Engineer: The target is phosphopantetheine adenylyltransferase from Thermoproteaceae: MLRAKSMRKVAVGGTFDTLHTGHTALLFTALNYGRKVLVGVTSDEFAQAYKAYKVKPLKIRLLNLRSLIKELGGNDRDVIIDVINDPYGPTIVDPTIDAIVVSLETLPRAIEINNLRRERGLRPLYIIAVPIIKDGFGNKISSTLIRDRTGTRELNG

The starting minibinder is: MNPFQELAKLLEKSPPGINYALVYDFNTKKARVFKVELKGKSVKITLLKGEDDEIAEEMAEAFKEVFGIDAELEN

The two are predicted to dock like this:
């Protein structure tokens, strides 16, 4: 097992539209291993270009994201939120990033990032993937589903 | 050697185009290490350590969704 905070900077990215336990797992993982955590959040323009439904405005997404990070023990000193307008953000240029935390759904992007880093003479990132958590019926666990099942939704933020 | 240390060593020795991924489940505490090779219009996914538990299939679905490419799964 990697020692806690053994990495200089850990990247994690996403749109963070409606937060759920999958986002919590990603952020918690990054906070446990990174001395610094770089959170890439997609801009409104970039996020909306690929969605058939309306994505919440960045201001709202950031507000909710900052609240979750604080609840998980992150602070402004160690967590940097960066608005990204492409799928890579700083991961293909910043040599100080040691690792990226992804879901299984976004793992292909992490592989692409490492190929681009190698082309640019940068050390490839450690890729740490978190599988989706499912309930006892095989359903993906979401913030809404957890609240409905337990009646204590706000405990799972 | 734990899977995180194994991943670090594998990464140090990686030629271009070969990637390694640690897949870790905090709830079950199961860890797996996969080798992932992009080969033009396909991806080869090989389990190196741990139990697959259908994770390679989930990875394959992700590559199809993200890049439109098919996966070859190996044990």
């Amino acid at each position: 097992m990697l020692r806690a905070k053994s990495m200089r900077k850990v990247a994690v990215g996403g749109t963070f539209d409606t937060l759920h336990t999958g986002h919590t797992a990603l952020l918690f993982t990054a906070l446990n291993y990174g001395r610094k955590v770089l959170v890439g959040v997609t801009s409104d323009e970039f996020a909306q270009a690929y969605k058939a439904y309306k994505v919440k405005p960045l201001k709202i997404r950031l507000l909710n994201l900052r609240s979750l990070i604080k609840e998980l023990g992150g602070n402004d000193r160690d967590v940097i939120i960066d608005v990204i307008n492409d799928p890579y953000g700083p991961t293909i240029v910043d040599p100080t990033i040691d690792a990226i935390v992804v879901s299984l759904e976004t793992l292909p992007r992490a592989i692409e990032i490492n190929n681009l880093r190698r082309e640019r003479g940068l050390r490839p990132l450690y890729i740490i993937a978190v599988p989706i958590i499912k309930d006892g019926f095989g359903n993906k666990i979401s913030s809404t589903l957890i609240r409905d099942r337990t009646g204590t939704r706000e405990l799972n933020g | 050697m734990n899977p995180f240390q194994e991943l670090a060593k594998l990464l140090e020795k990686s030629p271009p185009g070969i990637n390694y991924a640690l897949v870790y489940d905090f709830n079950t505490k199961k860890a797996r290490v996969f080798k992932v090779e992009l080969k033009g219009k396909s991806v080869k996914i090989t389990l190196l350590k741990g139990e697959d538990d259908e994770i390679a299939e989930e990875m394959a679905e992700a590559f199809k969704e993200v890049f439109g490419i098919d996966a070859e799964l190996e044990n």

Analyst: Every structure and binding outcome here is predicted, not measured.

Engineer: What does L11I+L22P+F67M do? Binder L11 touches target P124 and Y126, L22 pairs its backbone with target I127 and A129, and F67 touches target P108 and E112.

Analyst: It is a far poorer predicted binder. I11 has no steady contact, M67 keeps only P108, and P22 loses the I127 bond. Proline lacks an amide hydrogen, so it probably disrupts the strand pairing, though all three mutations may contribute.

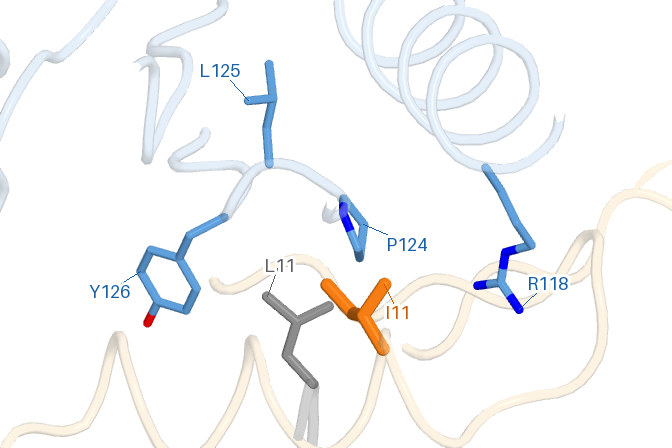
L11I near target R118, P124, L125 and Y126, with the old side chain gray, the new one orange and target residues blue. Throughout, dashed lines are the polar contacts of just the one model drawn; the text counts only contacts that most of the models share.

Engineer: And I55V+F67Y? I55, in the binder's second helix, rests on target L104, and F67 on target P108 and E112.

Analyst: That makes a poorer predicted binder. V55 keeps L104, but Y67 loses E112, and binder F63 and V66 lose target I111 and P108 respectively. The added hydroxyl may unsettle this nonpolar cluster.

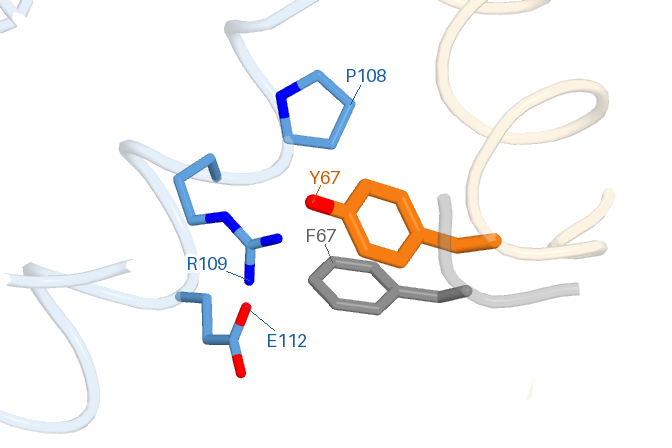
F67Y beside target P108, R109 and E112.

Engineer: What about I18M+F67Y? Binder I18 hydrogen-bonds to target R118 through its backbone.

Analyst: It too is a poorer predicted binder. M18 keeps that bond, while the Y67 variant again lacks the E112 contact and binder V66's packing. Tyrosine is the shared suspect, though it never appears alone.

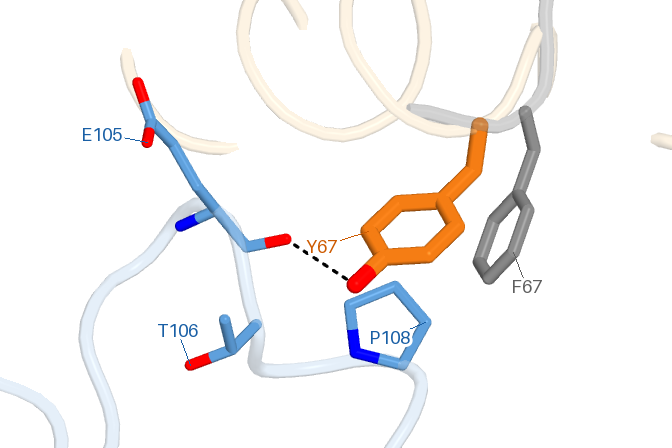
F67Y near target E105, T106 and P108, with the old binder overlaid on the new pose.

Engineer: How does Y24R+E58T+F67R fare? Binder Y24 pairs with target A129, E58 touches target L104, and F67 has its original packing.

Analyst: The result is a poorer predicted binder. R24 adds a hydrogen bond to target Y33, and T58 keeps L104. R67 forms a salt bridge with target E112 but sits near target R109, so repulsion may offset the gain.

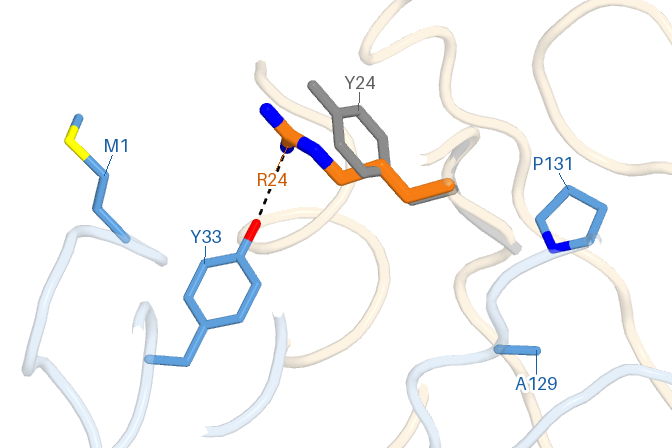
Y24R with target M1, Y33, A129 and P131.

Engineer: And F26P+M59I? Binder F26, in a loop, touches target T29, and M59 touches target L104.

Analyst: Predicted binding is about unchanged, so the start remains the working design. P26 only grazes target T29 and V130, and I59 moves to target L107, apparently trading one nonpolar contact for another.

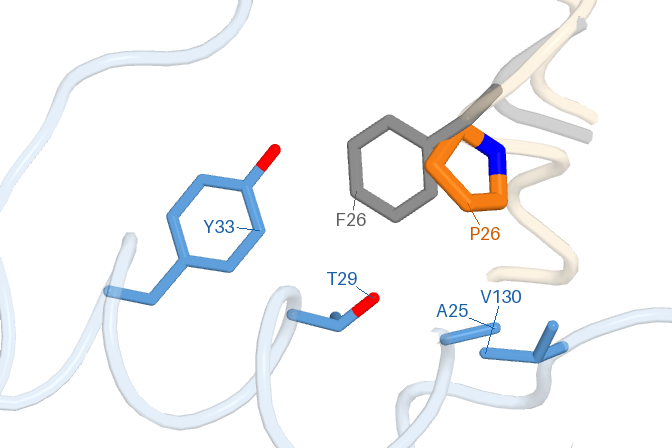
F26P near target A25, T29, Y33 and V130.

Engineer: What of G17S+E58D? Binder G17 brushes target N115 and R118, and E58 lies against target L104.

Analyst: It is a comparable predicted binder and is not kept. S17 makes no steady contact and D58 still reaches L104, so the shorter acid seems adequate.

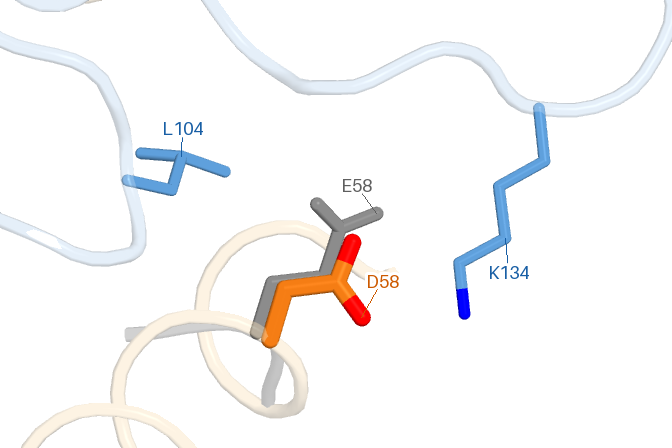
E58D beside target L104 and K134.

Engineer: And L22E+F63S? Binder L22 pairs with the target strand, and F63 covers target L107, P108 and I111.

Analyst: This is a far poorer predicted binder, with a shifted pose. E22 keeps the pairing and gains a salt bridge to target R3 and hydrogen bonds to target Y33 and Y126. But S63 hardly reaches P108, and its neighbours lose packing too. The new polar bonds probably cannot replace that hydrophobic cover.

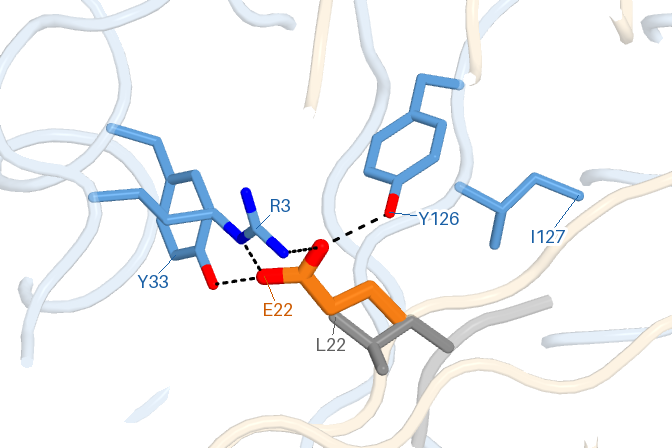
L22E among target R3, Y33, Y126 and I127.

Engineer: What happens with L11R+Y24K+F26P? Binder L11 touches target P124 and Y126, Y24 pairs with target A129, and F26 touches target T29.

Analyst: It is a better predicted binder and becomes the working design. R11 hydrogen-bonds to the P124 backbone and lies against target Y126 and R123, despite the like charge. K24 bonds to target Y33, and P26 meets target V130. The added hydrogen bonds may help, but no mutation is isolated.

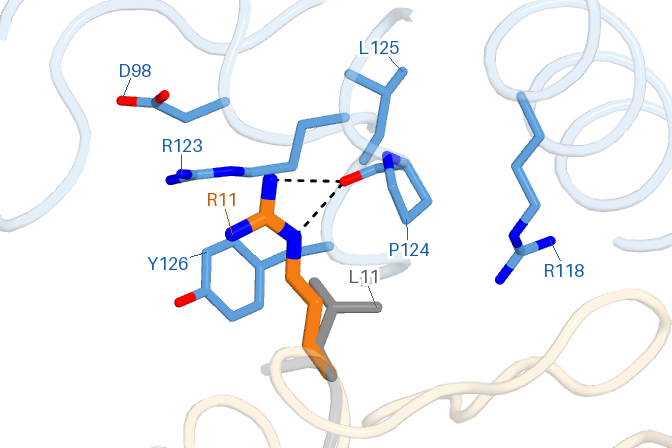
L11R with target D98, R118, R123, P124, L125 and Y126.

Engineer: And L7F+A21V on top? Binder L7, in the first helix, touches target Y126, and A21, in the first strand, touches target I127.

Analyst: The pair gives a better predicted binder and is carried forward. Both keep their contacts, while F7 adds target L2 and V21 adds target L107. The larger nonpolar side chains likely fill spare room.

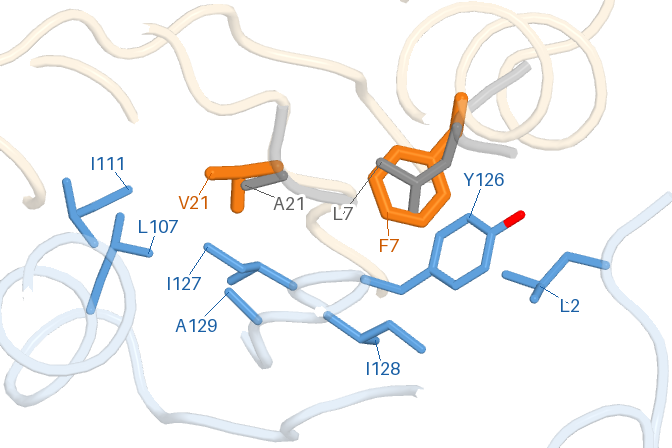
L7F and A21V with target L2, L107, I111 and Y126 through A129.

Engineer: How about V23D+K24Q+D25N? Binder V23 touches target L104, A129 and P131, K24 bonds to target Y33 and A129, and D25 touches P131.

Analyst: It is a poorer predicted binder. Q24 and N25 preserve their contacts, but D23 retains only P131. A carboxylate probably suits that hydrophobic patch badly.

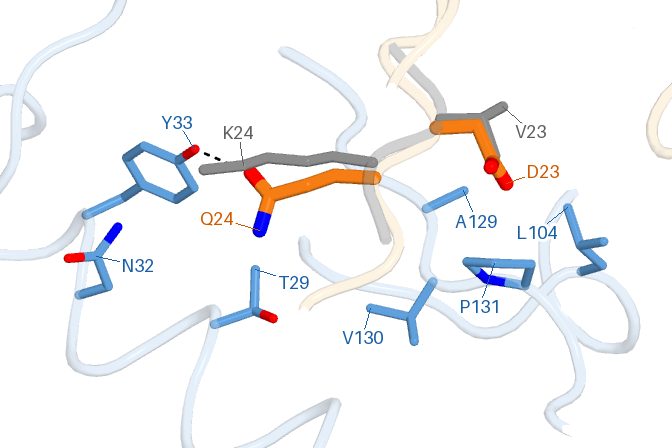
K24Q and V23D near target Y33, L104, A129 and P131.

Engineer: And A8L+F67K? Binder A8 now just grazes target Y126, while F67 rests on target P108 and E112.

Analyst: Predicted binding stays level, and neither is kept. L8 packs against Y126 and K67 has no steady contact. Either the effects cancel or that phenyl ring is dispensable.

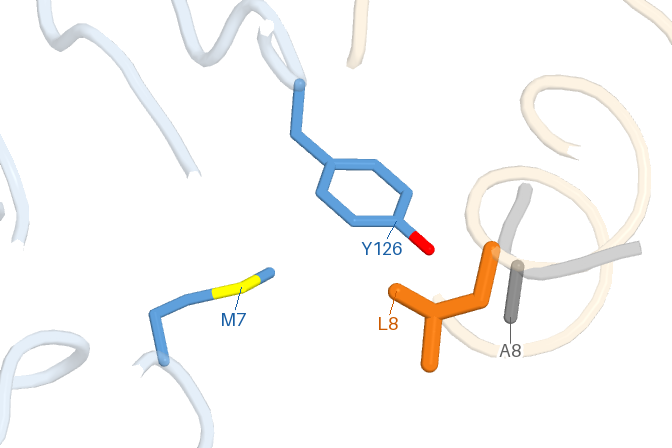
A8L beside target M7 and Y126.

Engineer: What about A8L+N19F+V66R? Besides A8's light contact, binder N19 touches target I111 and I127 and hydrogen-bonds to target N114, and V66 touches target P108.

Analyst: It is neither a better nor a poorer predicted binder. F19 lies on target I111, N114 and N115 without the hydrogen bond, and R66 nears the positive target R109. L8's packing on target Y126 may compensate.

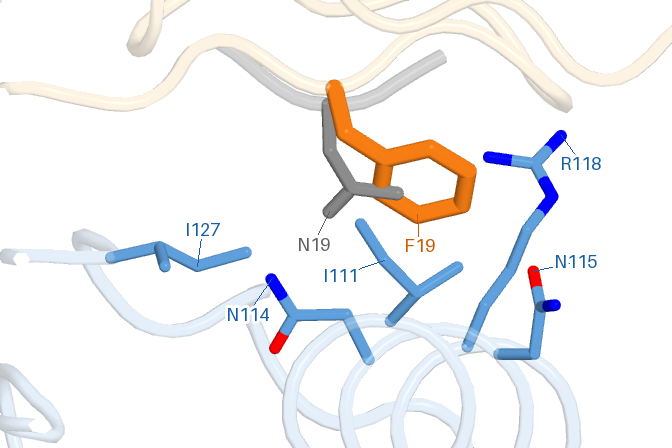
N19F among target I111, N114, N115, R118 and I127.

Engineer: And R11Q+E12D+F67K? Binder R11 bonds to target P124 close to target R123, which binder E12 brushes. F67 still touches target P108 and E112.

Analyst: This is a better predicted binder and the new working design. The pose shifts, Q11 bonds to the target L125 backbone, D12 bonds to target Y126, and K67 has no steady contact. Relieving repulsion near R123 while making these bonds plausibly helps, though the mutations cannot be separated.

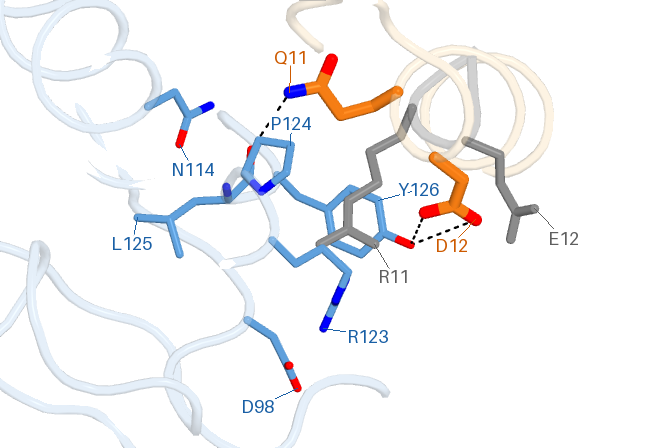
R11Q and E12D with target D98, N114 and R123 through Y126.

Engineer: What does N19F+M59I+V66R do? Binder N19 still bonds to target N114, M59 touches target L104 and L107, and V66 touches target P108.

Analyst: It yields a poorer predicted binder. I59 keeps its contacts and R66 gains a salt bridge to target E112. However, F19 loses the N114 bond, and binder Q11 and S14 lose backbone bonds involving target L125 and R118. The ring may displace this polar network.

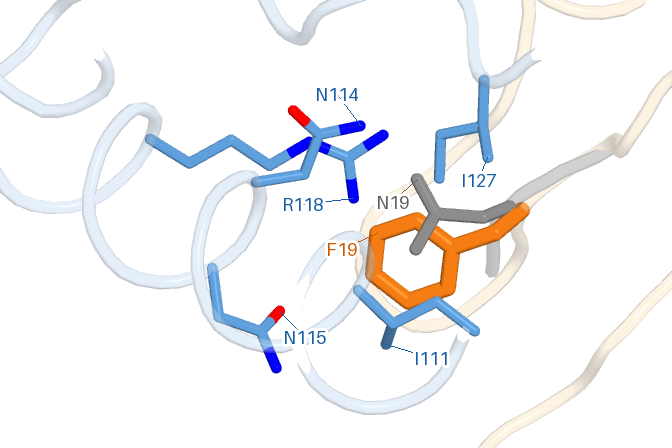
N19F near target I111, N114, N115, R118 and I127.

Engineer: And N2D+L38T+F63I? Binder N2 has no steady contact, L38 brushes target N115, and F63 covers target P108 and I111.

Analyst: The variant is a poorer predicted binder. D2 and T38 hardly touch the target, I63 loses I111, and nearby packing thins as the pose shifts. Isoleucine probably lacks the ring's reach.

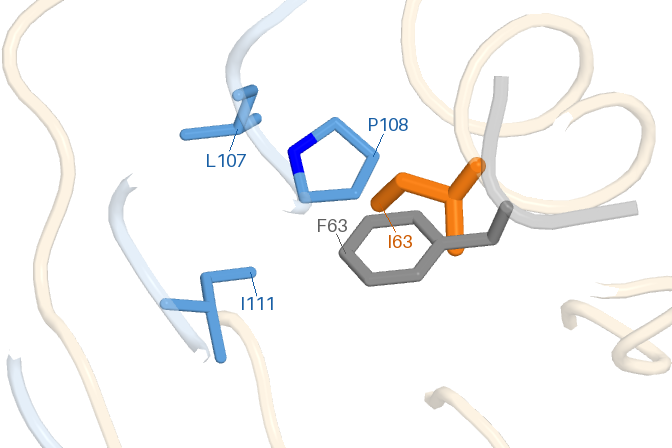
F63I beside target L107, P108 and I111.

Engineer: How about F7L+K24F+D25S? Binder F7 spans target Y126 to I128, K24 pairs with target A129, and D25 touches target P131.

Analyst: It is a similar predicted binder, so the working design stands. L7 and S25 make only glancing contacts, while F24 adds packing on target T29 and Y33, perhaps balancing the losses.

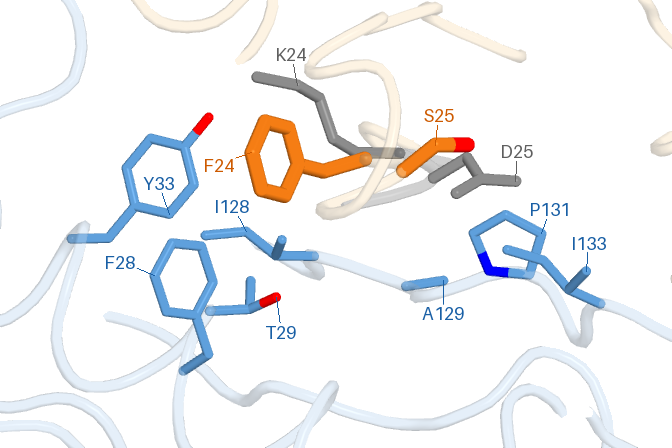
K24F and D25S near target F28, T29, Y33, A129 and P131.

Engineer: And N2W+V21M+D25I? Binder N2 lacks a steady partner, V21 touches target L107 and I127, and D25 touches target P131.

Analyst: A poorer predicted binder results. W2 finds no partner, I25 keeps P131, and M21 adds target I111. The pose shifts and binder F7 loses target I127 and I128, so methionine may be too bulky here.

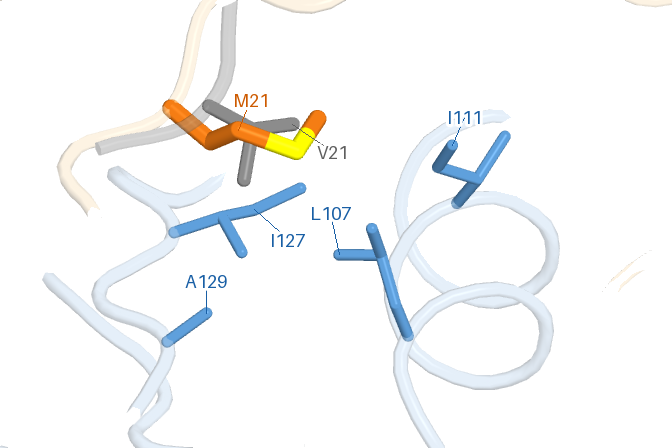
V21M among target L107, I111, I127 and A129.

Engineer: What about M59I+V66R alone? Binder M59 lies on target L104 and L107, and V66 on target P108.

Analyst: Predicted binding is about the same, and the pair is not kept. Those contacts persist, with R66 also against target R109. Since adding N19F gives a poorer predicted binder, that mutation appears responsible for the earlier triple's decline.

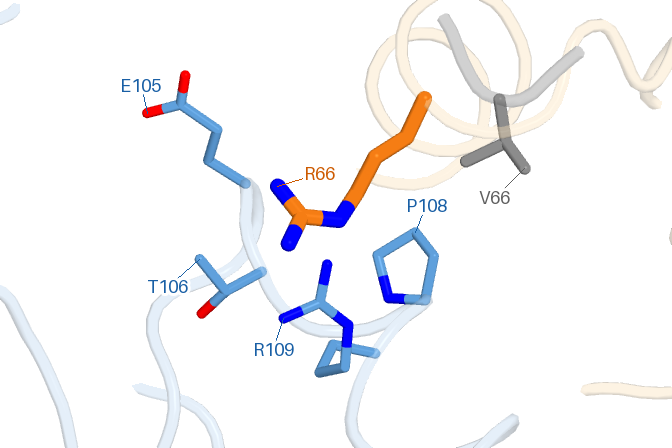
V66R with target E105, T106, P108 and R109.

Engineer: And Q5E+N19F? Binder Q5 grazes target L2, and N19 touches target I111 and I127 and bonds to target N114.

Analyst: It is a poorer predicted binder. E5 touches target M1, F19 loses the N114 bond, and binder S14 again loses its backbone bond to target R118. Asparagine seems to suit this site, although its replacement alongside A8L and V66R is tolerated in an earlier working design.

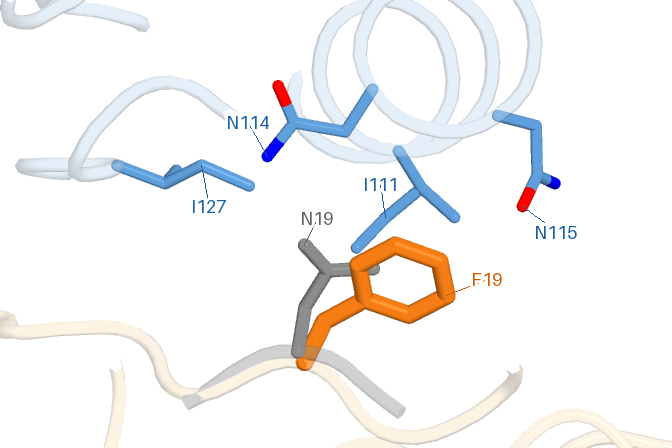
N19F beside target I111, N114, N115 and I127.

Engineer: Which design is best overall?

Analyst: The one carrying L7F+L11Q+E12D+A21V+Y24K+F26P+F67K, a far better predicted binder than the start, with a confidently modelled interface: MNPFQEFAKLQDKSPPGINYVLVKDPNTKKARVFKVELKGKSVKITLLKGEDDEIAEEMAEAFKEVKGIDAELEN

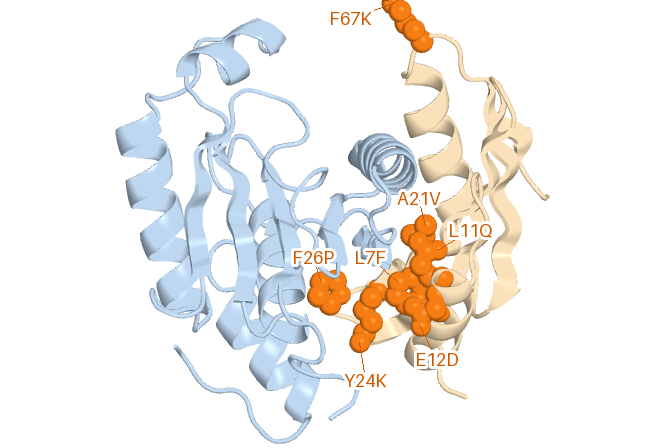
The final complex, with the target pale blue, the binder pale orange and side chains that differ from the start as orange spheres.

Engineer: What does this target want from a binder?

Analyst: The predictions favor a binder strand whose positions 22 and 24 pair with the backbone of target I127 and A129. Compact nonpolar side chains at binder 21 and 23 cover target L107, I127, L104 and P131, while asparagine at 19 bonds to target N114. Phenylalanine at binder 63 covers target P108 and I111. Around target L125 and Y126, they favor an aromatic at binder 7 and hydrogen-bonding side chains at 11 and 12, without positive charge beside target R123.

They disfavor variants with proline at binder 22, aspartate at 23, smaller residues at 63, tyrosine at 67, methionine at 21 and, usually, phenylalanine at 19. Most of these preferences are inferred from combined mutations. New salt bridges do not rescue predicted binding in variants that give up central packing or hydrogen bonds.